The surface that this nanobody covers on its target, a CoA-binding domain-containing protein, is built mostly from loops and helices. It offers an aromatic patch of tryptophan and tyrosine, a hydrophobic stretch of leucine and phenylalanine, and several arginines and lysines, with an aspartate among them.

Target sequence: MTATRGRVVDDIAGLRRLLAQHRTIAVVGLSANWYRPSYFAAKYMLDHGYRVIPVNPAYAEVLGQRCHPSIDAIPGPVDIVDAFRKPAEMPAIAREAVAKGAKVLWMQLGLRNDEAARIATDAGLDVVMDRCVKIEHARILGGLNWCGVNTGVISARRAGV

Starting nanobody: EVQLVESGGGLVQPGGSLTLSCAASGFTVSSNYMAWYRQAPGKKRELVAAIYKEGIPDYMDSVKGRFTISRDNAKNSVYLQMNSLRAEDTAVYYCARSEDVLFDDISWGQGTLVTVSS

All structures and binding effects described here are computed, and none has been measured. Residues are numbered sequentially along each chain, without an antibody numbering scheme.

In the starting model, the binder's framework residues Tyr37, Arg45 and Trp108 gather around target Trp34 and Tyr35. CDR2 lies against target Leu109, Lys134 and Ile135, while CDR3 reaches from target Arg36 and Pro37 to Phe84 and Leu111. Every mutation is in the binder, and each mutant is made from, and compared with, the best design so far, called the incumbent.

The first mutant combines V101S and F103L in CDR3, and it ranks far lower than the starting design. Binder Val101 had rested on target Gly110 and Leu111, while Phe103 lay against target Arg36 and Pro37 and hydrogen-bonded to that arginine through its backbone. The mutant cannot be placed reliably on the target. Both mutations reduce hydrophobic surface, a plausible cause, but this pair does not separate their effects.

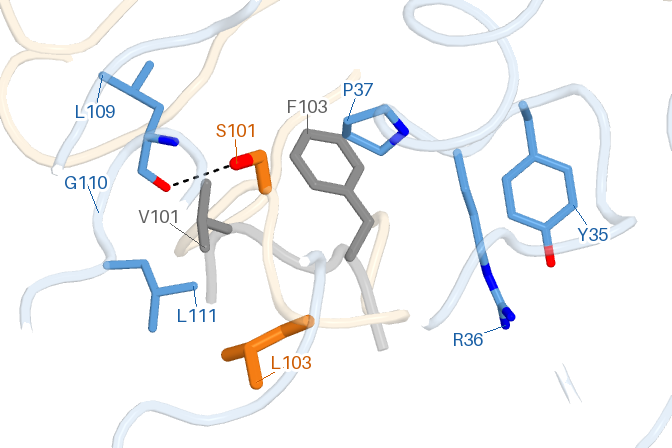
V101S and F103L near target Arg36, Pro37, Gly110 and Leu111, with old side chains in gray, new ones in orange and target residues in blue. In every panel, a dashed line is a polar contact in that particular model; only those that persist from model to model count as bonds in the text.

F103L alone also comes out far behind in the prediction, again without a dependable binding geometry. This mutation is therefore enough to do the damage. Leucine is still hydrophobic, which suggests that it is a poor substitute for the broad, flat ring that met target Arg36 and Pro37.

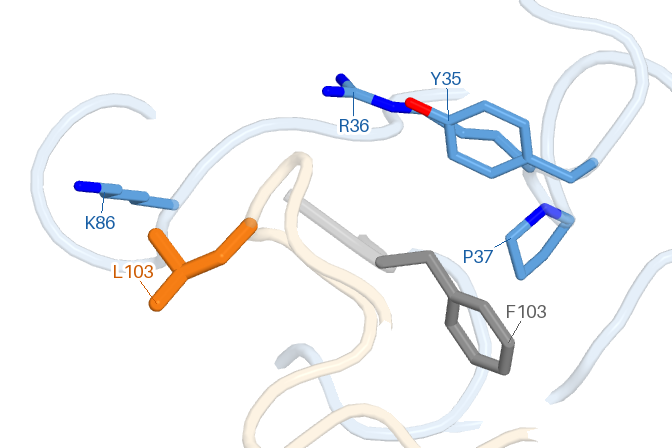
F103L, laid onto the earlier design's pose, beside target Tyr35, Arg36, Pro37 and Lys86.

In CDR2, D58Q is predicted to destabilize the complex severely. Binder Asp58 forms a salt bridge with target Lys134 and contacts Ile135, whereas the mutant has no trustworthy docked structure. Glutamine can form hydrogen bonds but is neutral and longer, so the lost charge and the altered reach may both matter.

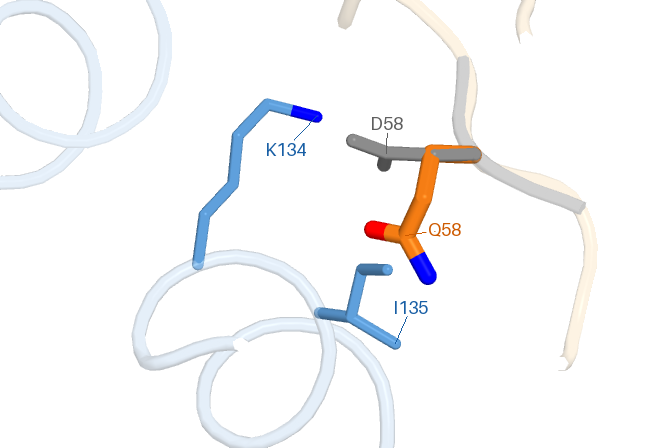
D58Q, superimposed on the earlier design's pose, with target Lys134 and Ile135.

The CDR3 charge reversal D104R gives a far poorer predicted binder. Binder Asp104 had paired with target Arg36, and the mutant's placement is too uncertain to show new contacts. An arginine here would probably replace attraction with repulsion, especially with target Arg85 and Lys86 in the neighborhood.

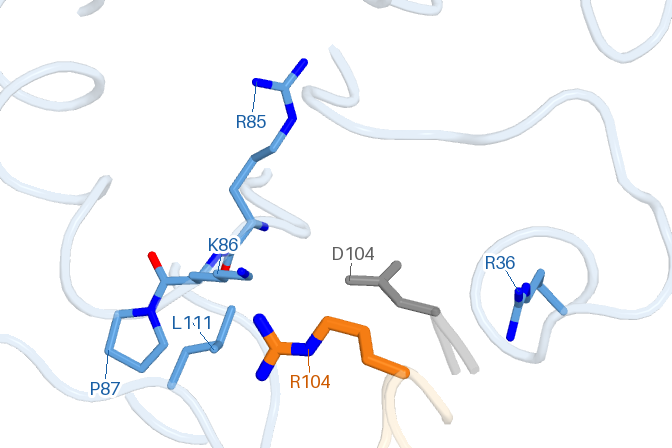
D104R with target Arg36, Arg85 and Lys86.

Together, Y52L and V101N rank far below the incumbent. Binder Tyr52 and Val101 cover adjoining parts of one target loop, the first at Leu109 and the second at Gly110 and Leu111. No convincing complex emerges for the mutant. Removing a ring and adding a polar amide could each spoil this hydrophobic contact, and their shares are unknown.

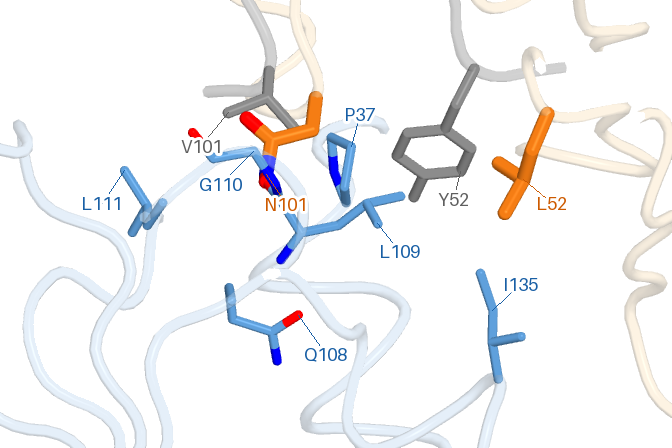
Y52L and V101N around target Leu109, Gly110 and Leu111.

P57T, in CDR2, comes out ahead in the prediction and becomes the incumbent. Proline and threonine both only graze target Ile135, so the contacts do not explain the gain. One possibility is that releasing proline's backbone constraint helps the neighboring binder residues Ile56 and Asp58 settle against the target.

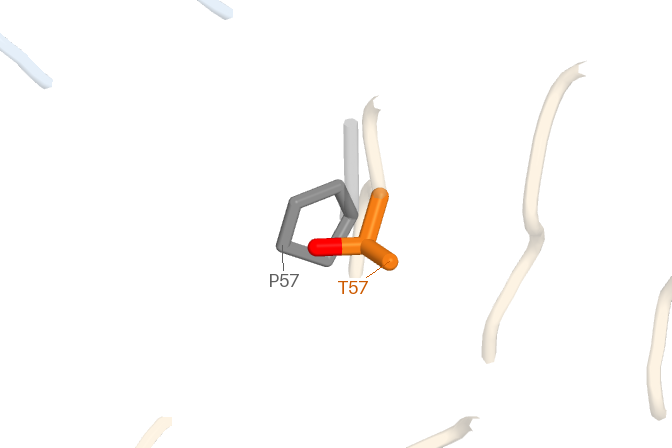
P57T, with no target residue close enough to be drawn.

Pairing D58E with F103G is predicted to be strongly deleterious. In the incumbent, Asp58 holds target Lys134, and Phe103 contacts target Pro37 while its backbone bonds to Arg36. The mutant finds no reliable orientation. Glycine removes the ring and loosens the loop, and glutamate moves the charge outward, so either mutation could contribute.

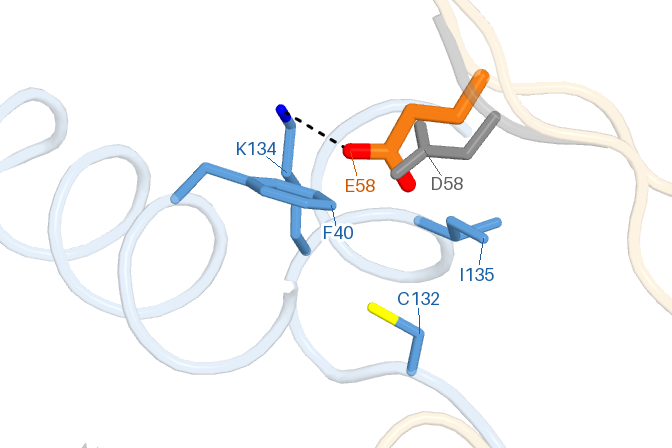
D58E with target Phe40, Cys132, Lys134 and Ile135.

The mutant carrying E54R and D104E ranks higher, and both mutations are carried forward. Binder Glu54 had sat near target Asp130, acid against acid, and Arg54 turns that encounter into a salt bridge. At binder position 104, the salt bridge to target Arg36 gives way to a glutamate that lies along Arg36 and pairs with Lys86. Relieving the repulsion is an appealing explanation, although the gain belongs to the two mutations jointly.

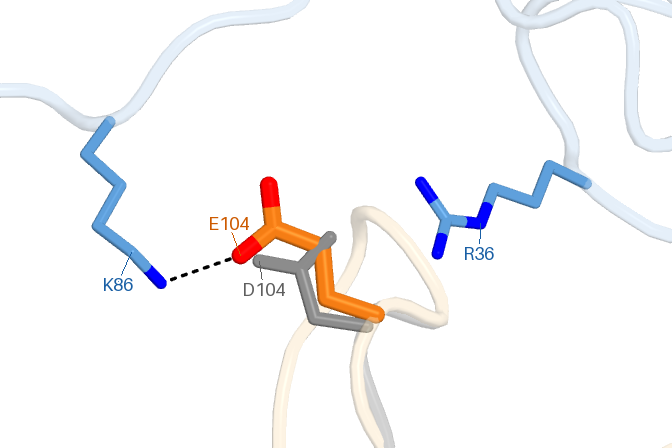
D104E with target Arg36 and Lys86.

With Y52I, the design falls far behind in the prediction. Isoleucine still touches target Leu109, as tyrosine did, so the contact partner alone does not account for the drop. A short, beta-branched side chain may cover the leucine less well than an aromatic ring, or support CDR2 differently. This would also fit the earlier mutant containing Y52L.

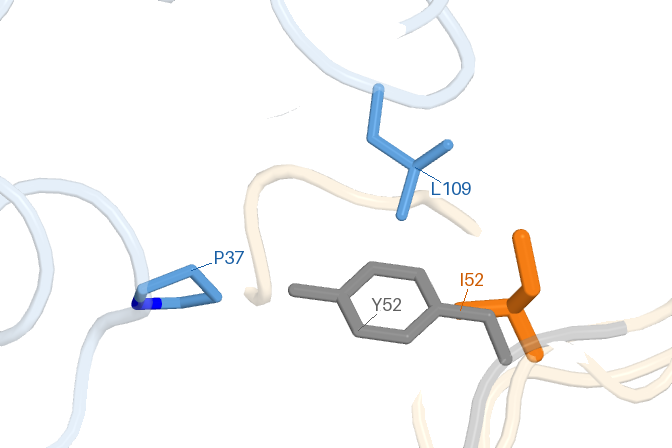
Y52I near target Pro37 and Leu109.

T57I is predicted to stabilize the complex and joins the incumbent. Like threonine, isoleucine makes only glancing contact with target Ile135, leaving the improvement without a clear structural cause. Both residues are beta-branched, and exchanging the hydroxyl for more hydrocarbon may improve local packing within the binder.

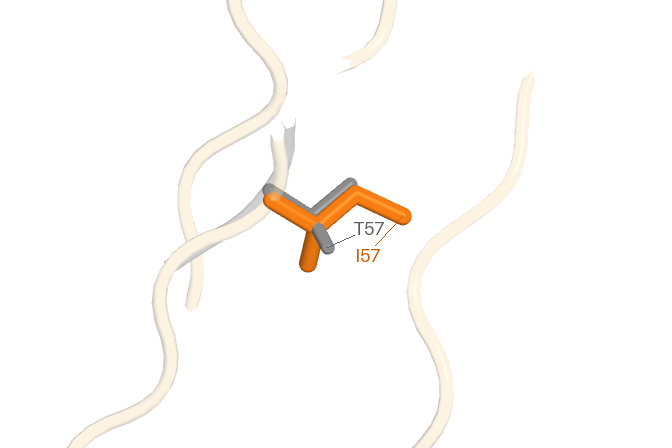
T57I, shown without target residues because none lies near enough.

Tested by itself, D58E yields a poorer predicted binder. Glutamate keeps the salt bridge to target Lys134 but loses the contact with Ile135, and the backbone of binder Tyr59 no longer hydrogen-bonds to that lysine. The right charge is evidently not sufficient. The shorter aspartate seems to hold the partners at a spacing that allows these interactions to coexist.

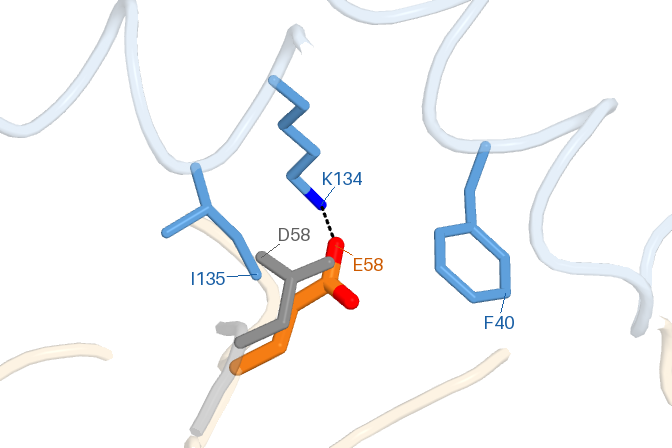
D58E beside target Phe40, Lys134 and Ile135.

R54Y ranks lower than the incumbent. The salt bridge from binder Arg54 to target Asp130 disappears, and tyrosine finds no lasting contact in its place. Because this mutation is made alone, it supports the idea that a positive charge here is useful beyond simply removing the original acid.

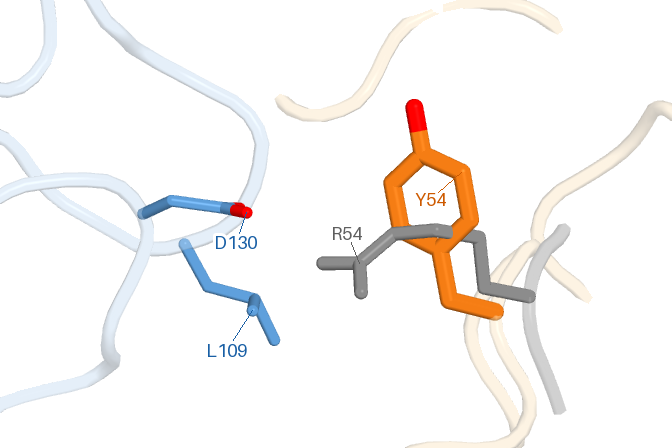
R54Y with target Leu109 and Asp130.

The combination of F103W and E104G is predicted to be roughly neutral, so the incumbent stays. CDR3 nevertheless rearranges. Where binder Phe103 lay on target Arg36 and Pro37, Trp103 lies on target Phe84, Arg85 and Lys86. Binder Gly104 replaces the glutamate's packing against target Arg36 with a backbone hydrogen bond. Binder Val101 leaves target Gly110 and Leu111 for Pro37 and a backbone bond to Arg36, while binder Leu102 trades target Phe84 for Pro37. The gains and losses appear to cancel.

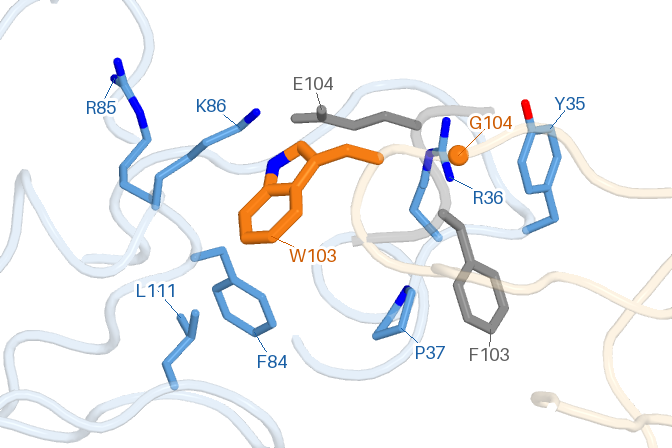
F103W and E104G among target Arg36, Pro37, Phe84, Arg85 and Lys86.

I57W is predicted to destabilize the complex greatly. Tryptophan, like isoleucine, scarcely reaches target Ile135, but the binder shifts as a whole, and its Tyr37 and Trp108 both lose contact with target Trp34. The bulky indole may be hard to accommodate, with the cost appearing elsewhere in the interface.

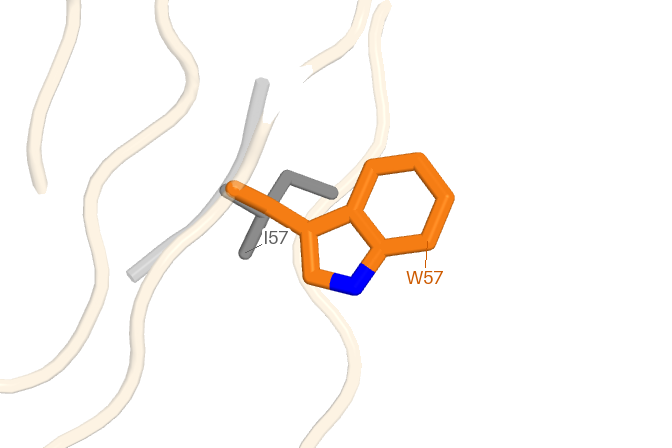
I57W, with no target residue within drawing distance.

I57F ranks about level with the incumbent and is not kept. Phenylalanine rests against target Arg158, whereas isoleucine only brushed Ile135. This smaller ring seems to be tolerated where tryptophan is not, but its new contact brings no net predicted benefit.

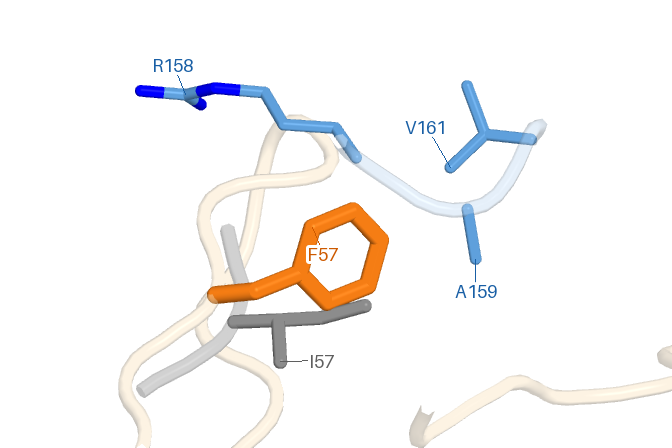
I57F with target Arg158, Ala159 and Val161.

Back in CDR3, L102V with F103N comes out behind in the prediction. Binder residue 102 moves from target Phe84 to Arg85 and Leu111. Binder Asn103 makes a backbone hydrogen bond to target Arg36 but lacks the ring's packing on Arg36 and Pro37. Elsewhere, binder Tyr33 meets target Pro37, and binder Arg54 and Ser98 gain hydrogen bonds to the target's Asp130 backbone and Arg36, respectively. Against this, binder Tyr59 loses its bond to target Lys134, and binder Val101 leaves target Gly110. The added, mostly polar contacts apparently do not repay the losses.

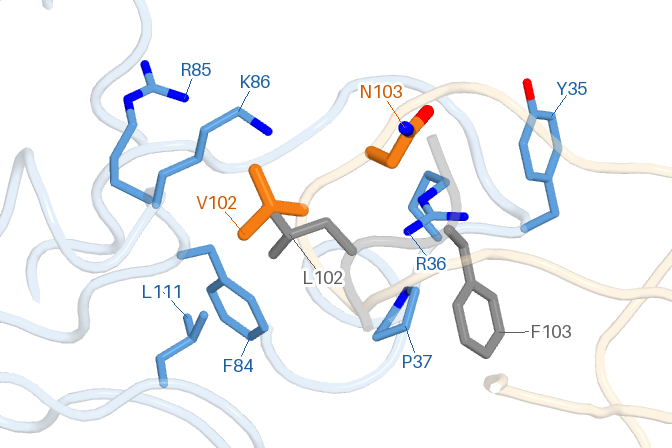
L102V and F103N with target Arg36, Pro37, Phe84, Arg85 and Leu111.

V101P together with E104D gives a better predicted binder, which becomes the incumbent. Binder Val101 had touched target Gly110 and Leu111, whereas Pro101 sits against target Pro37 and bonds to Arg36 through its backbone. The restored binder Asp104 also makes a backbone bond to that arginine, where glutamate had packed against it. Binder Phe103 leaves target Arg36 and Pro37, and binder Leu102 moves onto that proline. Farther away, binder Ile56 gains target Ile135, and binder Lys64 bonds to the backbone of target Ala138. Proline may stiffen CDR3 in a suitable shape, though neither mutation is tested alone.

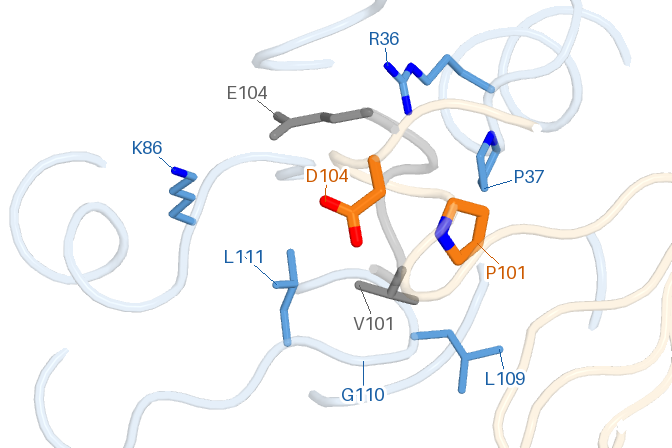
V101P and E104D near target Arg36, Pro37, Lys86, Gly110 and Leu111.

Introducing D104E and I106W is predicted to be highly deleterious. Binder Glu104 exchanges the backbone bond to target Arg36 for packing and a salt bridge. Binder Trp106 keeps isoleucine's contact with target Tyr35 and adds a hydrogen bond to its backbone. However, binder Asp61 and Lys64 lose their hydrogen bonds to target His48 and Ala138, and binder Leu102 comes away from target Pro37. The larger side chains may win local contacts at the expense of the overall fit.

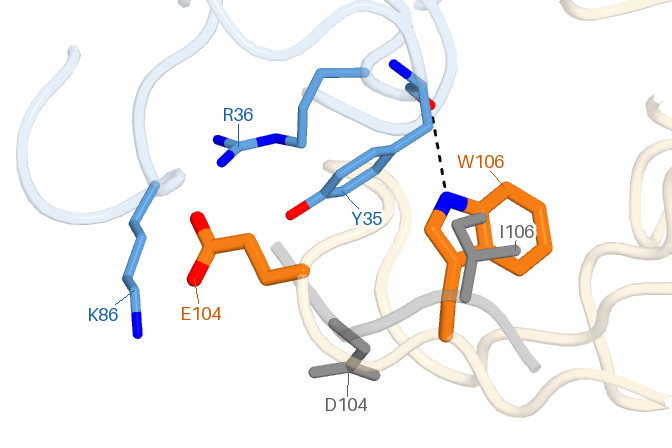
D104E and I106W with target Tyr35, Arg36 and Lys86.

The best design overall carries E54R, P57I and V101P, with position 104 back at its original aspartate. It ranks far higher than the starting nanobody, and its interface is predicted with confidence.

Final nanobody: EVQLVESGGGLVQPGGSLTLSCAASGFTVSSNYMAWYRQAPGKKRELVAAIYKRGIIDYMDSVKGRFTISRDNAKNSVYLQMNSLRAEDTAVYYCARSEDPLFDDISWGQGTLVTVSS

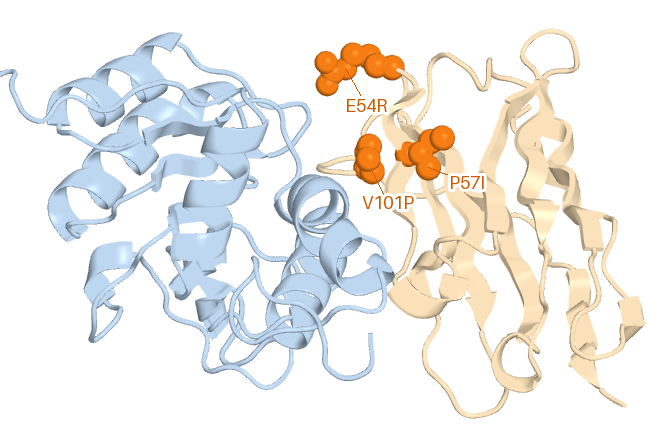
The whole final complex, with the target in pale blue, the binder in pale orange and the side chains that differ from the start as orange spheres.

The predictions favor a binder that covers this target's hydrophobic patches and matches the charges beside them. Binder Tyr37, Arg45, Ile106 and Trp108 enclose target Trp34 and Tyr35, while binder Leu47 and Asp61 meet target Phe40, Tyr44 and His48, although none of these binder positions is probed alone. In CDR2, the preference is for tyrosine at 52 against target Leu109, a positive side chain at 54 opposite target Asp130, and the short acid aspartate at 58 for target Lys134. Position 57 does best with isoleucine or phenylalanine, for reasons the contacts leave open.

In CDR3, the favored arrangement combines Pro101 and Asp104, whose backbones hold target Arg36, with Leu102 and an aromatic residue at 103 covering the target surface around Phe84 and Leu111. The predictions argue against aliphatic replacements at binder position 52, tryptophan at 57, a longer side chain at 58, leucine at 103, arginine at 104, and the pairing of Glu104 with Trp106. They favor preserving the fit of the whole interface over adding a local contact that disturbs it.